The target is the nitrogen fixation protein NifQ from Shewanella.

Target sequence: MQIPIELTRAQELERFWQPIVDSFASGETVLPPFLGLAEAGFGALCADFAASDIEVTVPLGQHKTPIRQVRQDIVNLRNKEQQELITLLMENANPNACYARFAAVIIASGCLGNRHLWKDLGLPERPRLSQIFAWYFPPLFAGNDRNMRWKRFLYKQLCETGGDYVCRAPSCDQCNTYQECFGPEI

Starting minibinder sequence: SEWIKIVKKAIKILKKAKKKAKDKDFRQLLQEIIDALQETLDNNEDDIFHYRSSYLFAKVLIPVYAENDPEIKKALEEVMKLLLKLMQ

This is the structural model for those sequences.
């Protein structure tokens, strides 16, 4: 088990949030408007970049494109699932991290996408996602000791904490049928 | 197996819809569904989360891109029916 990295606010911004915002501004991510944050929260993030003298690509117009509205509609349709993921993440949050709740929101939103989580967040590589979990959610990072894909790991945790071990794992290898594991919400 | 047949059928319908779609963003979004379903075949994983995500994605696309195109709307509705069957 690696010793947790201690990061300042500026280091969180430069290491994690700058690449996410830059990727969002380029149109490469699957995140909803404002990364999935409240507009005021995204504004605060941008102000913190400025206060730390960290340059980011300003995503002018990206928040209102038809594709971003589709992403928001997906989040709205799956709001209960998103909230369960946010709750799980925040229950495991590092109290010393400046942006743990923002990380929980964007990770939960990215879990609703169709690709690998690190790609859906717009991160440059999978190890960067592991660093996000190591800093923001250390118990979850330590618990994924078999290096499972992060979406699968998170949904497995929801199944275990919800008391229904067969209903929410993405791959559901342990279920008798996928129908019993995941039943349609629709 | 039966889930493989259903997934392959859904992909075929989506590819046909993509060929008819004129909007570049719509084609990109259809391709995302195709890729997710193809991943389940490539990994040999009967993956309910991909089916559920793809079902809801198709549902959102209809009012935005397909409401005035009966052929594409019908195609997306058939895909949703196939994906719902996979989730049961």
């Amino acid at each position: 088990m690696q010793i947790p990295i201690e990061l300042t606010r500026a280091q969180e911004l430069e290491r994690f949030w700058q690449p996410i915002v830059d990727s969002f501004a380029s149109g490469e991510t699957v995140l909803p408007p404002f990364l999935g944050l409240a507009e005021a929260g995204f504004g605060a993030l941008c102000a913190d970049f400025a206060a730390s003298d960290i340059e980011v690509t300003v995503p002018l117009g990206q928040h209102k494109t038809p594709i971003r509205q589709v992403r928001q509609d997906i989040v709205n349709l799956r709001n209960k699932e998103q909230q369960e993921l946010i709750t799980l993440l925040m229950e495991n949050a590092n109290p010393n991290a400046c942006y743990a709740r923002f990380a929980a929101v964007i990770i939960a939103s990215g879990c609703l996408g169709n690709r690998h989580l690190w790609k859906d967040l717009g991160l440059p590589e999978r190890p960067r996602l592991s660093q996000i979990f190591a800093w923001y959610f250390p118990p979850l990072f330590a618990g994924n000791d078999r290096n499972m894909r992060w979406k699968r790991f998170l949904y497995k945790q929801l199944c275990e904490t919800g008391g229904d071990y067969v209903c929410r794992a993405p791959s559901c290898d342990q279920c008798n049928t996928y129908q019993e594991c995941f039943g349609p919400e629709i | 197996s039966e889930w493989i047949k259903i997934v392959k059928k859904a992909i075929k319908i989506l590819k046909k819809a993509k060929k008819k779609a004129k909007d570049k963003d719509f084609r990109q979004l259809l391709q995302e569904i195709i890729d997710a379903l193809q991943e389940t075949l490539d990994n040999n994983e009967d993956d309910i989360f991909h089916y559920r995500s793809s079902y809801l994605f198709a549902k959102v696309l209809i009012p935005v891109y397909a409401e005035n195109d009966p052929e594409i709307k019908k195609a997306l509705e058939e895909v949703m029916k196939l994906l719902l069957k996979l989730m049961q």

Every structure and effect described here is a computed prediction, with no laboratory measurement behind it.

## Mutant 1: I48V

Relative to the starting design, which is the first baseline, I48V does not alter the predicted association with the target. In binder helix 3, I48 only grazes target P170. The smaller valine grazes target R168 instead, and the binder shifts its placement. The baseline keeps I48.

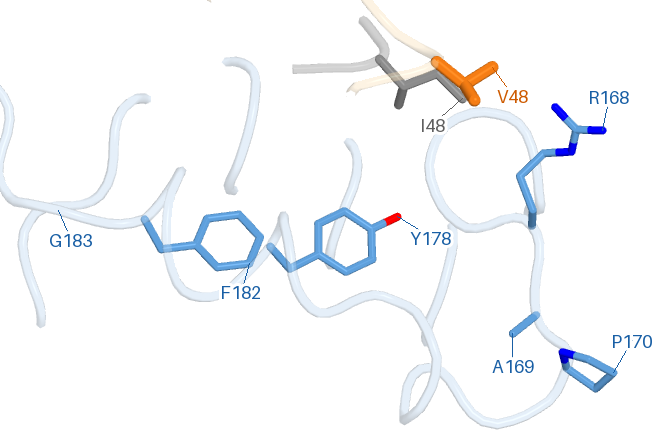
I48V, with the old side chain in gray, the new one in orange, and target residues including R168, A169 and P170 in blue. In every panel, a dashed line is a polar contact in that particular model; the discussion ignores those that don't recur across predictions.

## Mutant 2: L56Y

For L56Y, the predicted result is a gain in binding over the baseline. Leucine and tyrosine at this helix 3 position both rest against target L77 and R78, but the larger ring plausibly covers them more fully. Elsewhere, binder Q28 meets target I67, and binder S53 loses its hydrogen bond to target N114. L56Y joins the baseline.

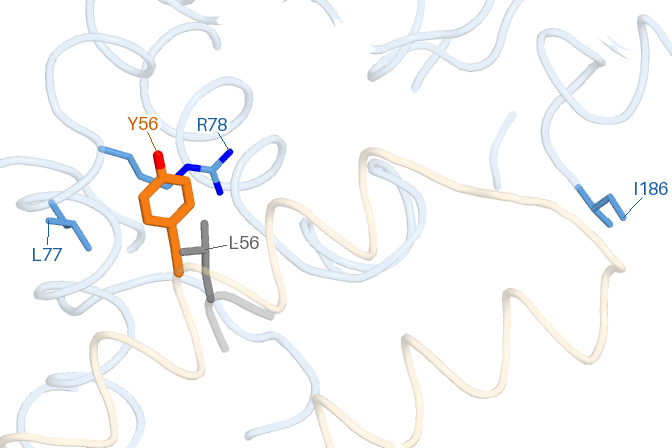
L56Y beside target L77, R78 and I186.

## Mutant 3: V60S

The V60S mutant shows unchanged predicted binding. V60, in helix 3, lies against target D73 and I74, which the small, polar serine hardly reaches. New contacts from binder V64 to target P66 and V70 may compensate. The baseline keeps V60.

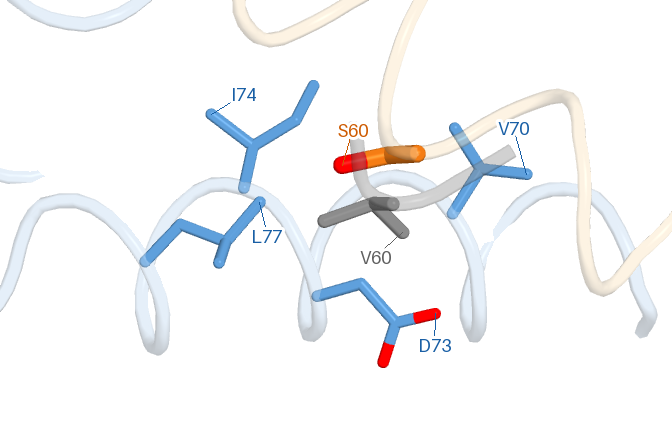
V60S with target V70, D73, I74 and L77.

## Mutant 4: Q28I

Compared with the baseline, Q28I leaves the modelled association about the same. Either side chain reaches from helix 2 to target I67, so making this contact more hydrophobic appears to add little. Q28 is retained.

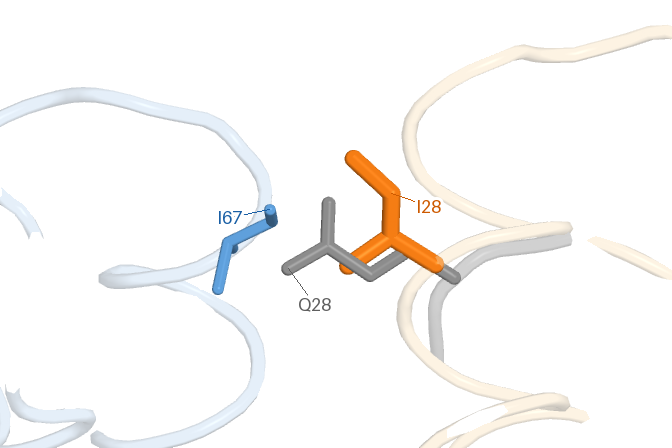
Q28I next to target I67.

## Mutant 5: Q88D

Predicted binding for Q88D is on a par with the baseline. The binder's last residue makes no lasting contact with the target as either glutamine or aspartate, so the new charge has no steady partner. The mutation is set aside.

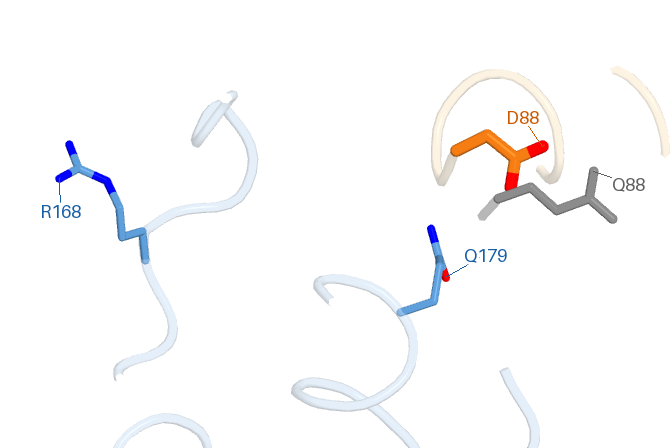
Q88D with target R168 and Q179.

## Mutant 6: D46P

The D46P mutant is expected to bind about as well as the baseline. Neither residue at this loop position engages the target consistently. Nearby, binder D47 loses a salt bridge to target R152, while binder R52 and Y56 gain contact with target P170. D46 stays.

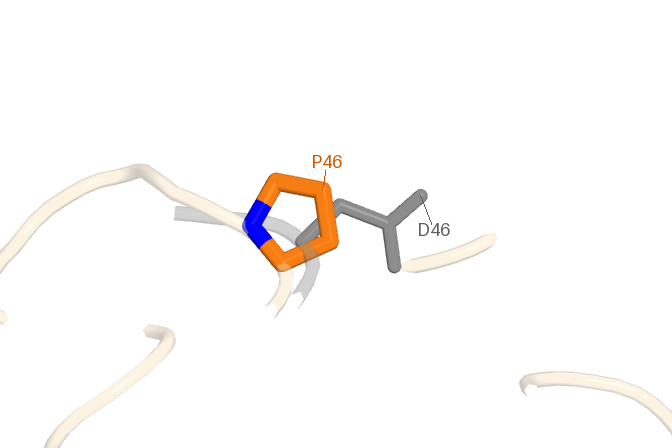
D46P, with the old binder superimposed on the new pose and no target residue near enough to draw.

## Mutant 7: E45T

Relative to the baseline, E45T does not change the computed association. The uncharged threonine gives up the salt bridges that loop residue E45 makes with target R149 and R152. Binder E39 pairs with R149 in its place, which may cushion the loss. The baseline keeps E45.

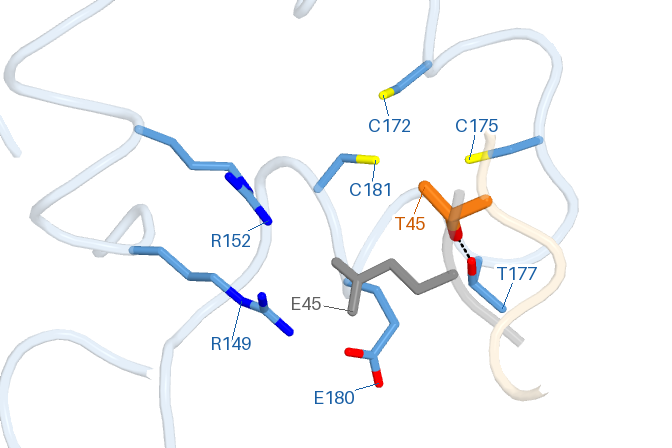
E45T among target residues including R149, R152 and E180.

## Mutant 8: Y56T

For Y56T, the predicted result is a loss of binding relative to the baseline. Tyrosine spans target L77 and R78, whereas the short threonine reaches only R78. The contacts of binder Q28 with target I67 and binder F57 with target V70 also lapse. Taken with leucine, these results suggest that this helix 3 site rewards a broad side chain. Y56 stays.

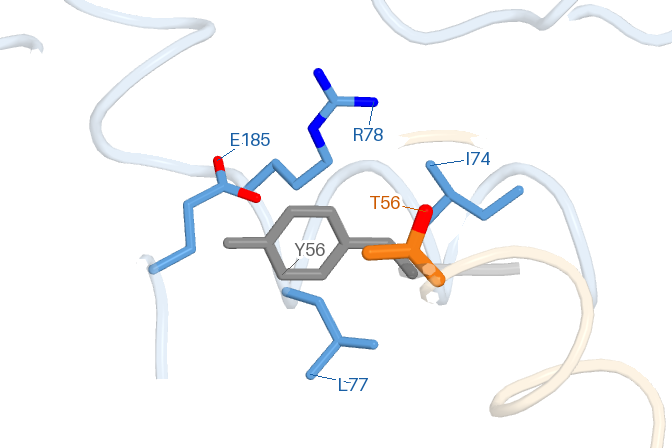
Y56T with target I74, L77, R78 and E185.

## Mutant 9: F49Y

The F49Y mutant shows no change in modelled binding. F49, in helix 3, sits against target R152 and Y155. Tyrosine preserves only the aromatic contact with Y155, and its hydroxyl brings no evident benefit. F49 is retained.

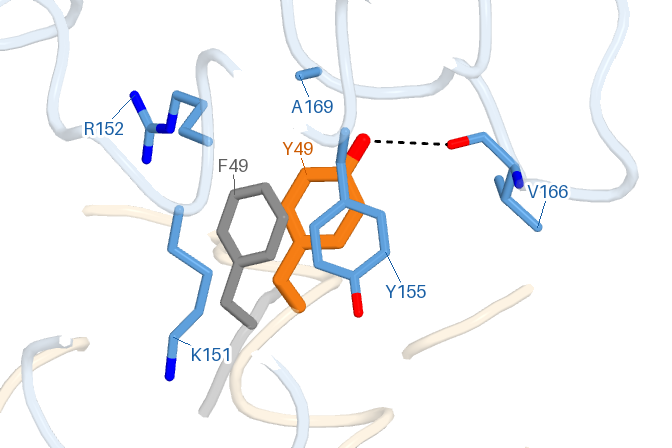
F49Y near target residues including K151, R152 and Y155.

## Mutant 10: Q88K

Against the baseline, Q88K makes no difference to the predicted association. Lysine merely brushes target R168, where glutamine has no stable contact. Neutral, negative and positive side chains thus fare alike at this end of the binder, and Q88 remains.

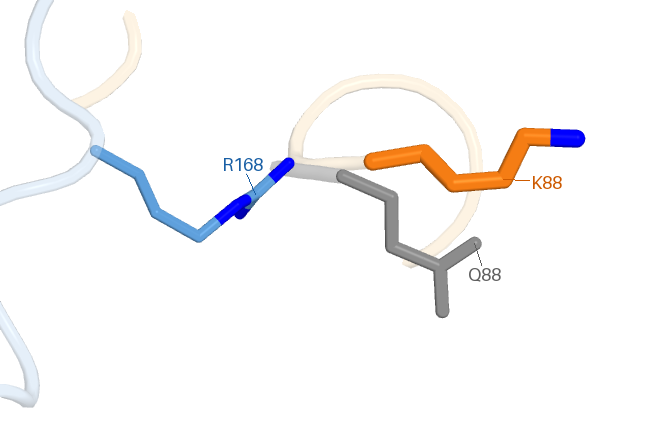
Q88K beside target R168.

## Mutant 11: K59W

Computed binding for K59W matches the baseline. K59, in helix 3, leans on target L77. Tryptophan keeps that contact and adds target F182, while binder R52 parts from target Y165. The added aromatic surface yields no net advantage, and K59 stays.

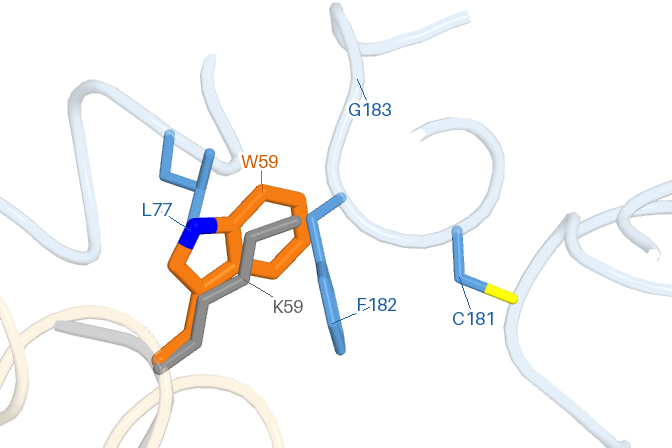
K59W near target L77, C181, F182 and G183, with the old binder superimposed on the new pose.

## Mutant 12: F57Q

The F57Q mutant shows better predicted binding. F57, in helix 3, contacts target V70, R71, I74 and N114. Glutamine keeps the packing against I74 and forms a hydrogen bond to N114. Although it touches less of the target, its amide probably suits this partly polar patch better than a phenyl ring does. F57Q joins L56Y in the baseline.

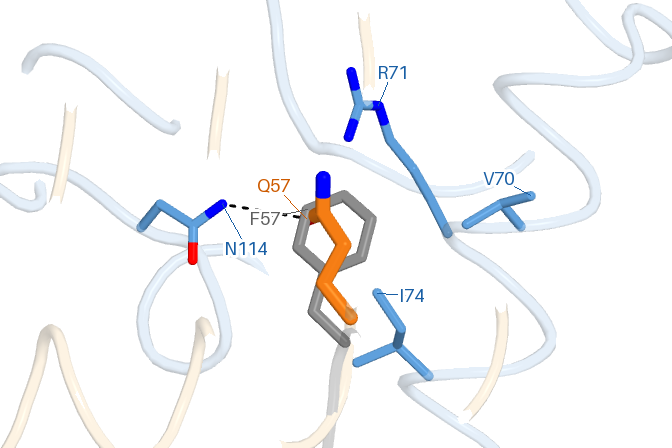
F57Q with target V70, R71, I74 and N114.

## Mutant 13: S53G

Relative to the baseline, S53G strengthens the predicted association. In the current baseline, S53 of helix 3 hydrogen bonds to target N114, whereas glycine only skims target R78 and the L112 to N114 stretch. Binder H50 now rests on target N114, binder D25 reaches target P66, and binder E39 pairs with target K119, although salt bridges to target R152 are lost. Glycine usually destabilizes a helix, but here the missing side chain may let the surfaces settle closer together. S53G is carried forward.

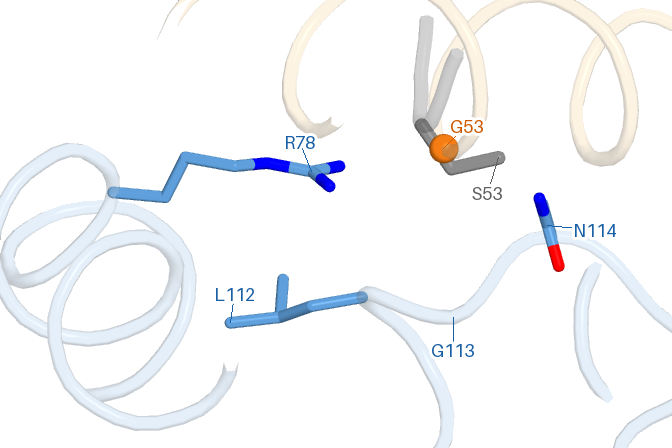
S53G facing target R78, L112, G113 and N114.

## Mutant 14: I48E

For I48E, the predicted result is parity with the baseline. Like isoleucine in this baseline, glutamate lies against target R168. It also forms a salt bridge to target R152, while binder D46 pairs with target R168. The cost of taking these charges out of water may cancel their attraction. I48 stays.

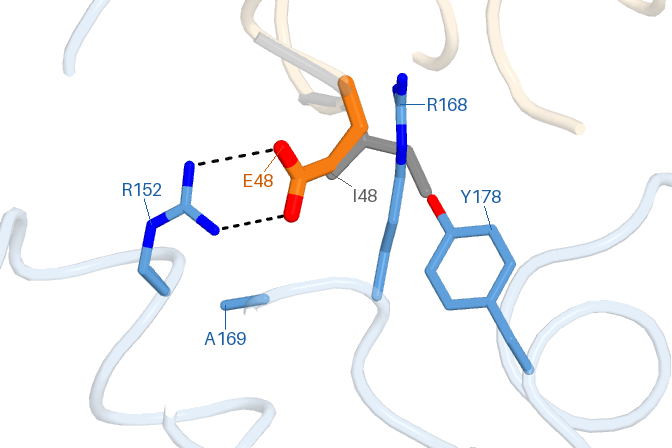
I48E with target R152, R168, A169 and Y178.

## Mutant 15: E45D

The E45D mutant shows unchanged computed binding. The shorter acid still reaches from the binder loop to form a salt bridge with target R149, and an added contact with target Q179 has no apparent effect. E45 is retained.

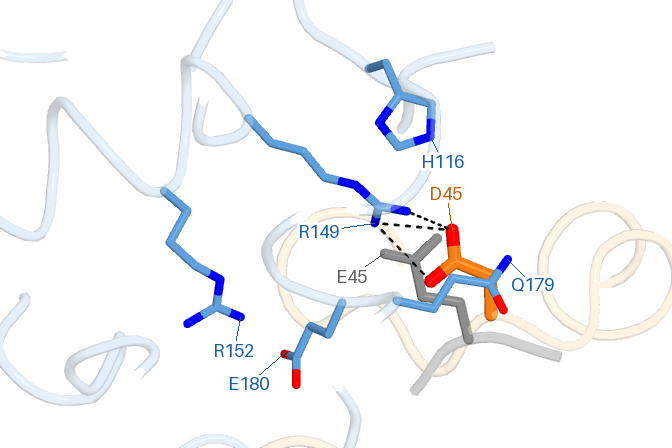
E45D among target residues including R149, R152 and Q179.

## Mutant 16: L29K

Relative to the baseline, L29K greatly weakens the predicted association. L29, in helix 2, nestles against the hydrophobic target residues I67 and V70. Lysine touches the same residues, but the salt bridge from binder E32 to target R71 disappears. The likely problem is a positive charge placed on a nonpolar patch, close to an arginine. The baseline keeps L29.

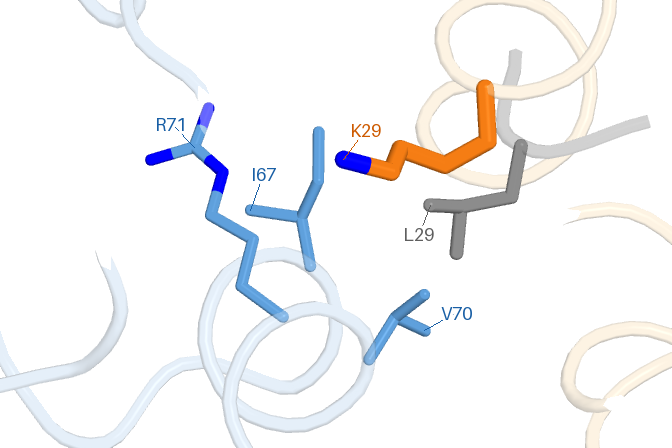
L29K with target I67, V70 and R71.

## Mutant 17: D25F

Modelled binding for D25F is level with the baseline. Aspartate and phenylalanine at this helix 2 position both contact target P66 and I67. As at binder position 28, extra hydrophobic surface seems to offer little. D25 stays.

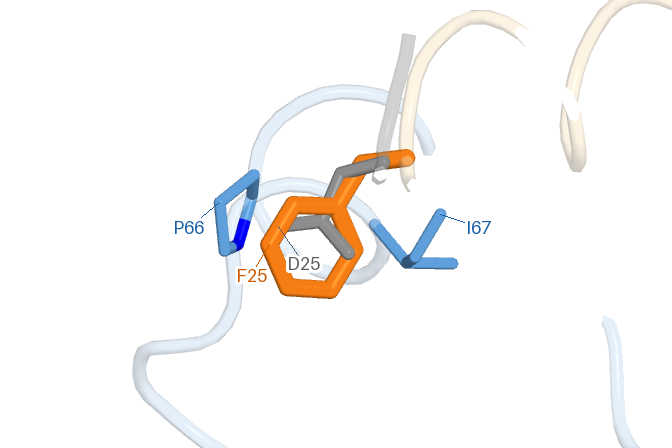
D25F beside target P66 and I67.

## Mutant 18: E39D

The E39D mutant shows about the same predicted binding as the baseline. E39, in helix 2, forms a salt bridge with target K119, while the shorter aspartate scarcely reaches target H116 and K119. That bridge therefore appears dispensable. The mutation is not carried forward.

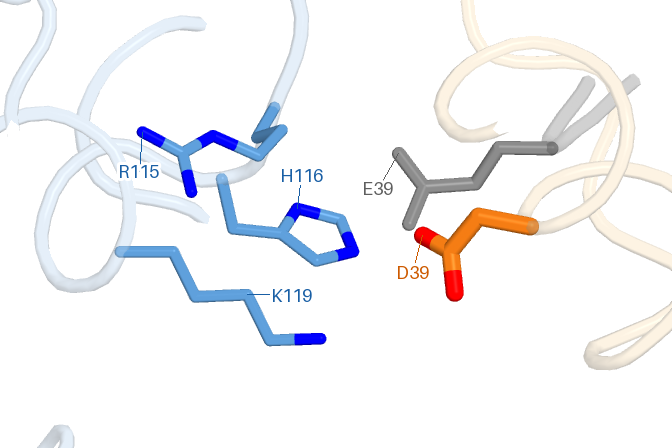
E39D with target R115, H116 and K119.

## What the predictions favor

The best design is L56Y/F57Q/S53G. It is predicted to bind far better than the starting design, and its interface is modelled with confidence.

Final sequence: SEWIKIVKKAIKILKKAKKKAKDKDFRQLLQEIIDALQETLDNNEDDIFHYRGSYYQAKVLIPVYAENDPEIKKALEEVMKLLLKLMQ

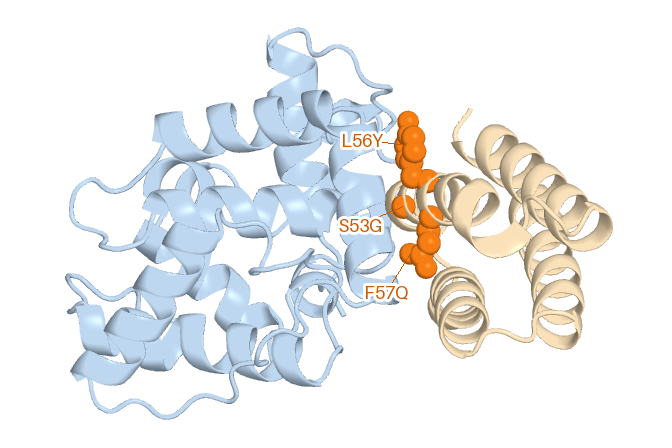
The final complex, with the target in pale blue, the binder in pale orange and the L56Y/F57Q/S53G mutations as orange spheres.

The predicted gains all lie in binder helix 3. The predictions favor a large aromatic residue at position 56 across target L77 and R78, glutamine over phenylalanine at 57 beside target I74 and N114, and glycine over serine at 53, opposite the target loop that carries N114. In binder helix 2, they favor a hydrophobic residue at 29 against target I67 and V70, with the neighboring salt bridge from binder E32 to target R71 intact.

Binder positions 25, 28, 39, 45, 46, 48, 49, 59, 60 and 88 tolerate the mutations tried, and added salt bridges or hydrophobic bulk among them bring no predicted gain. The changes to avoid are a short side chain such as threonine at 56 and, above all, a positive charge at 29.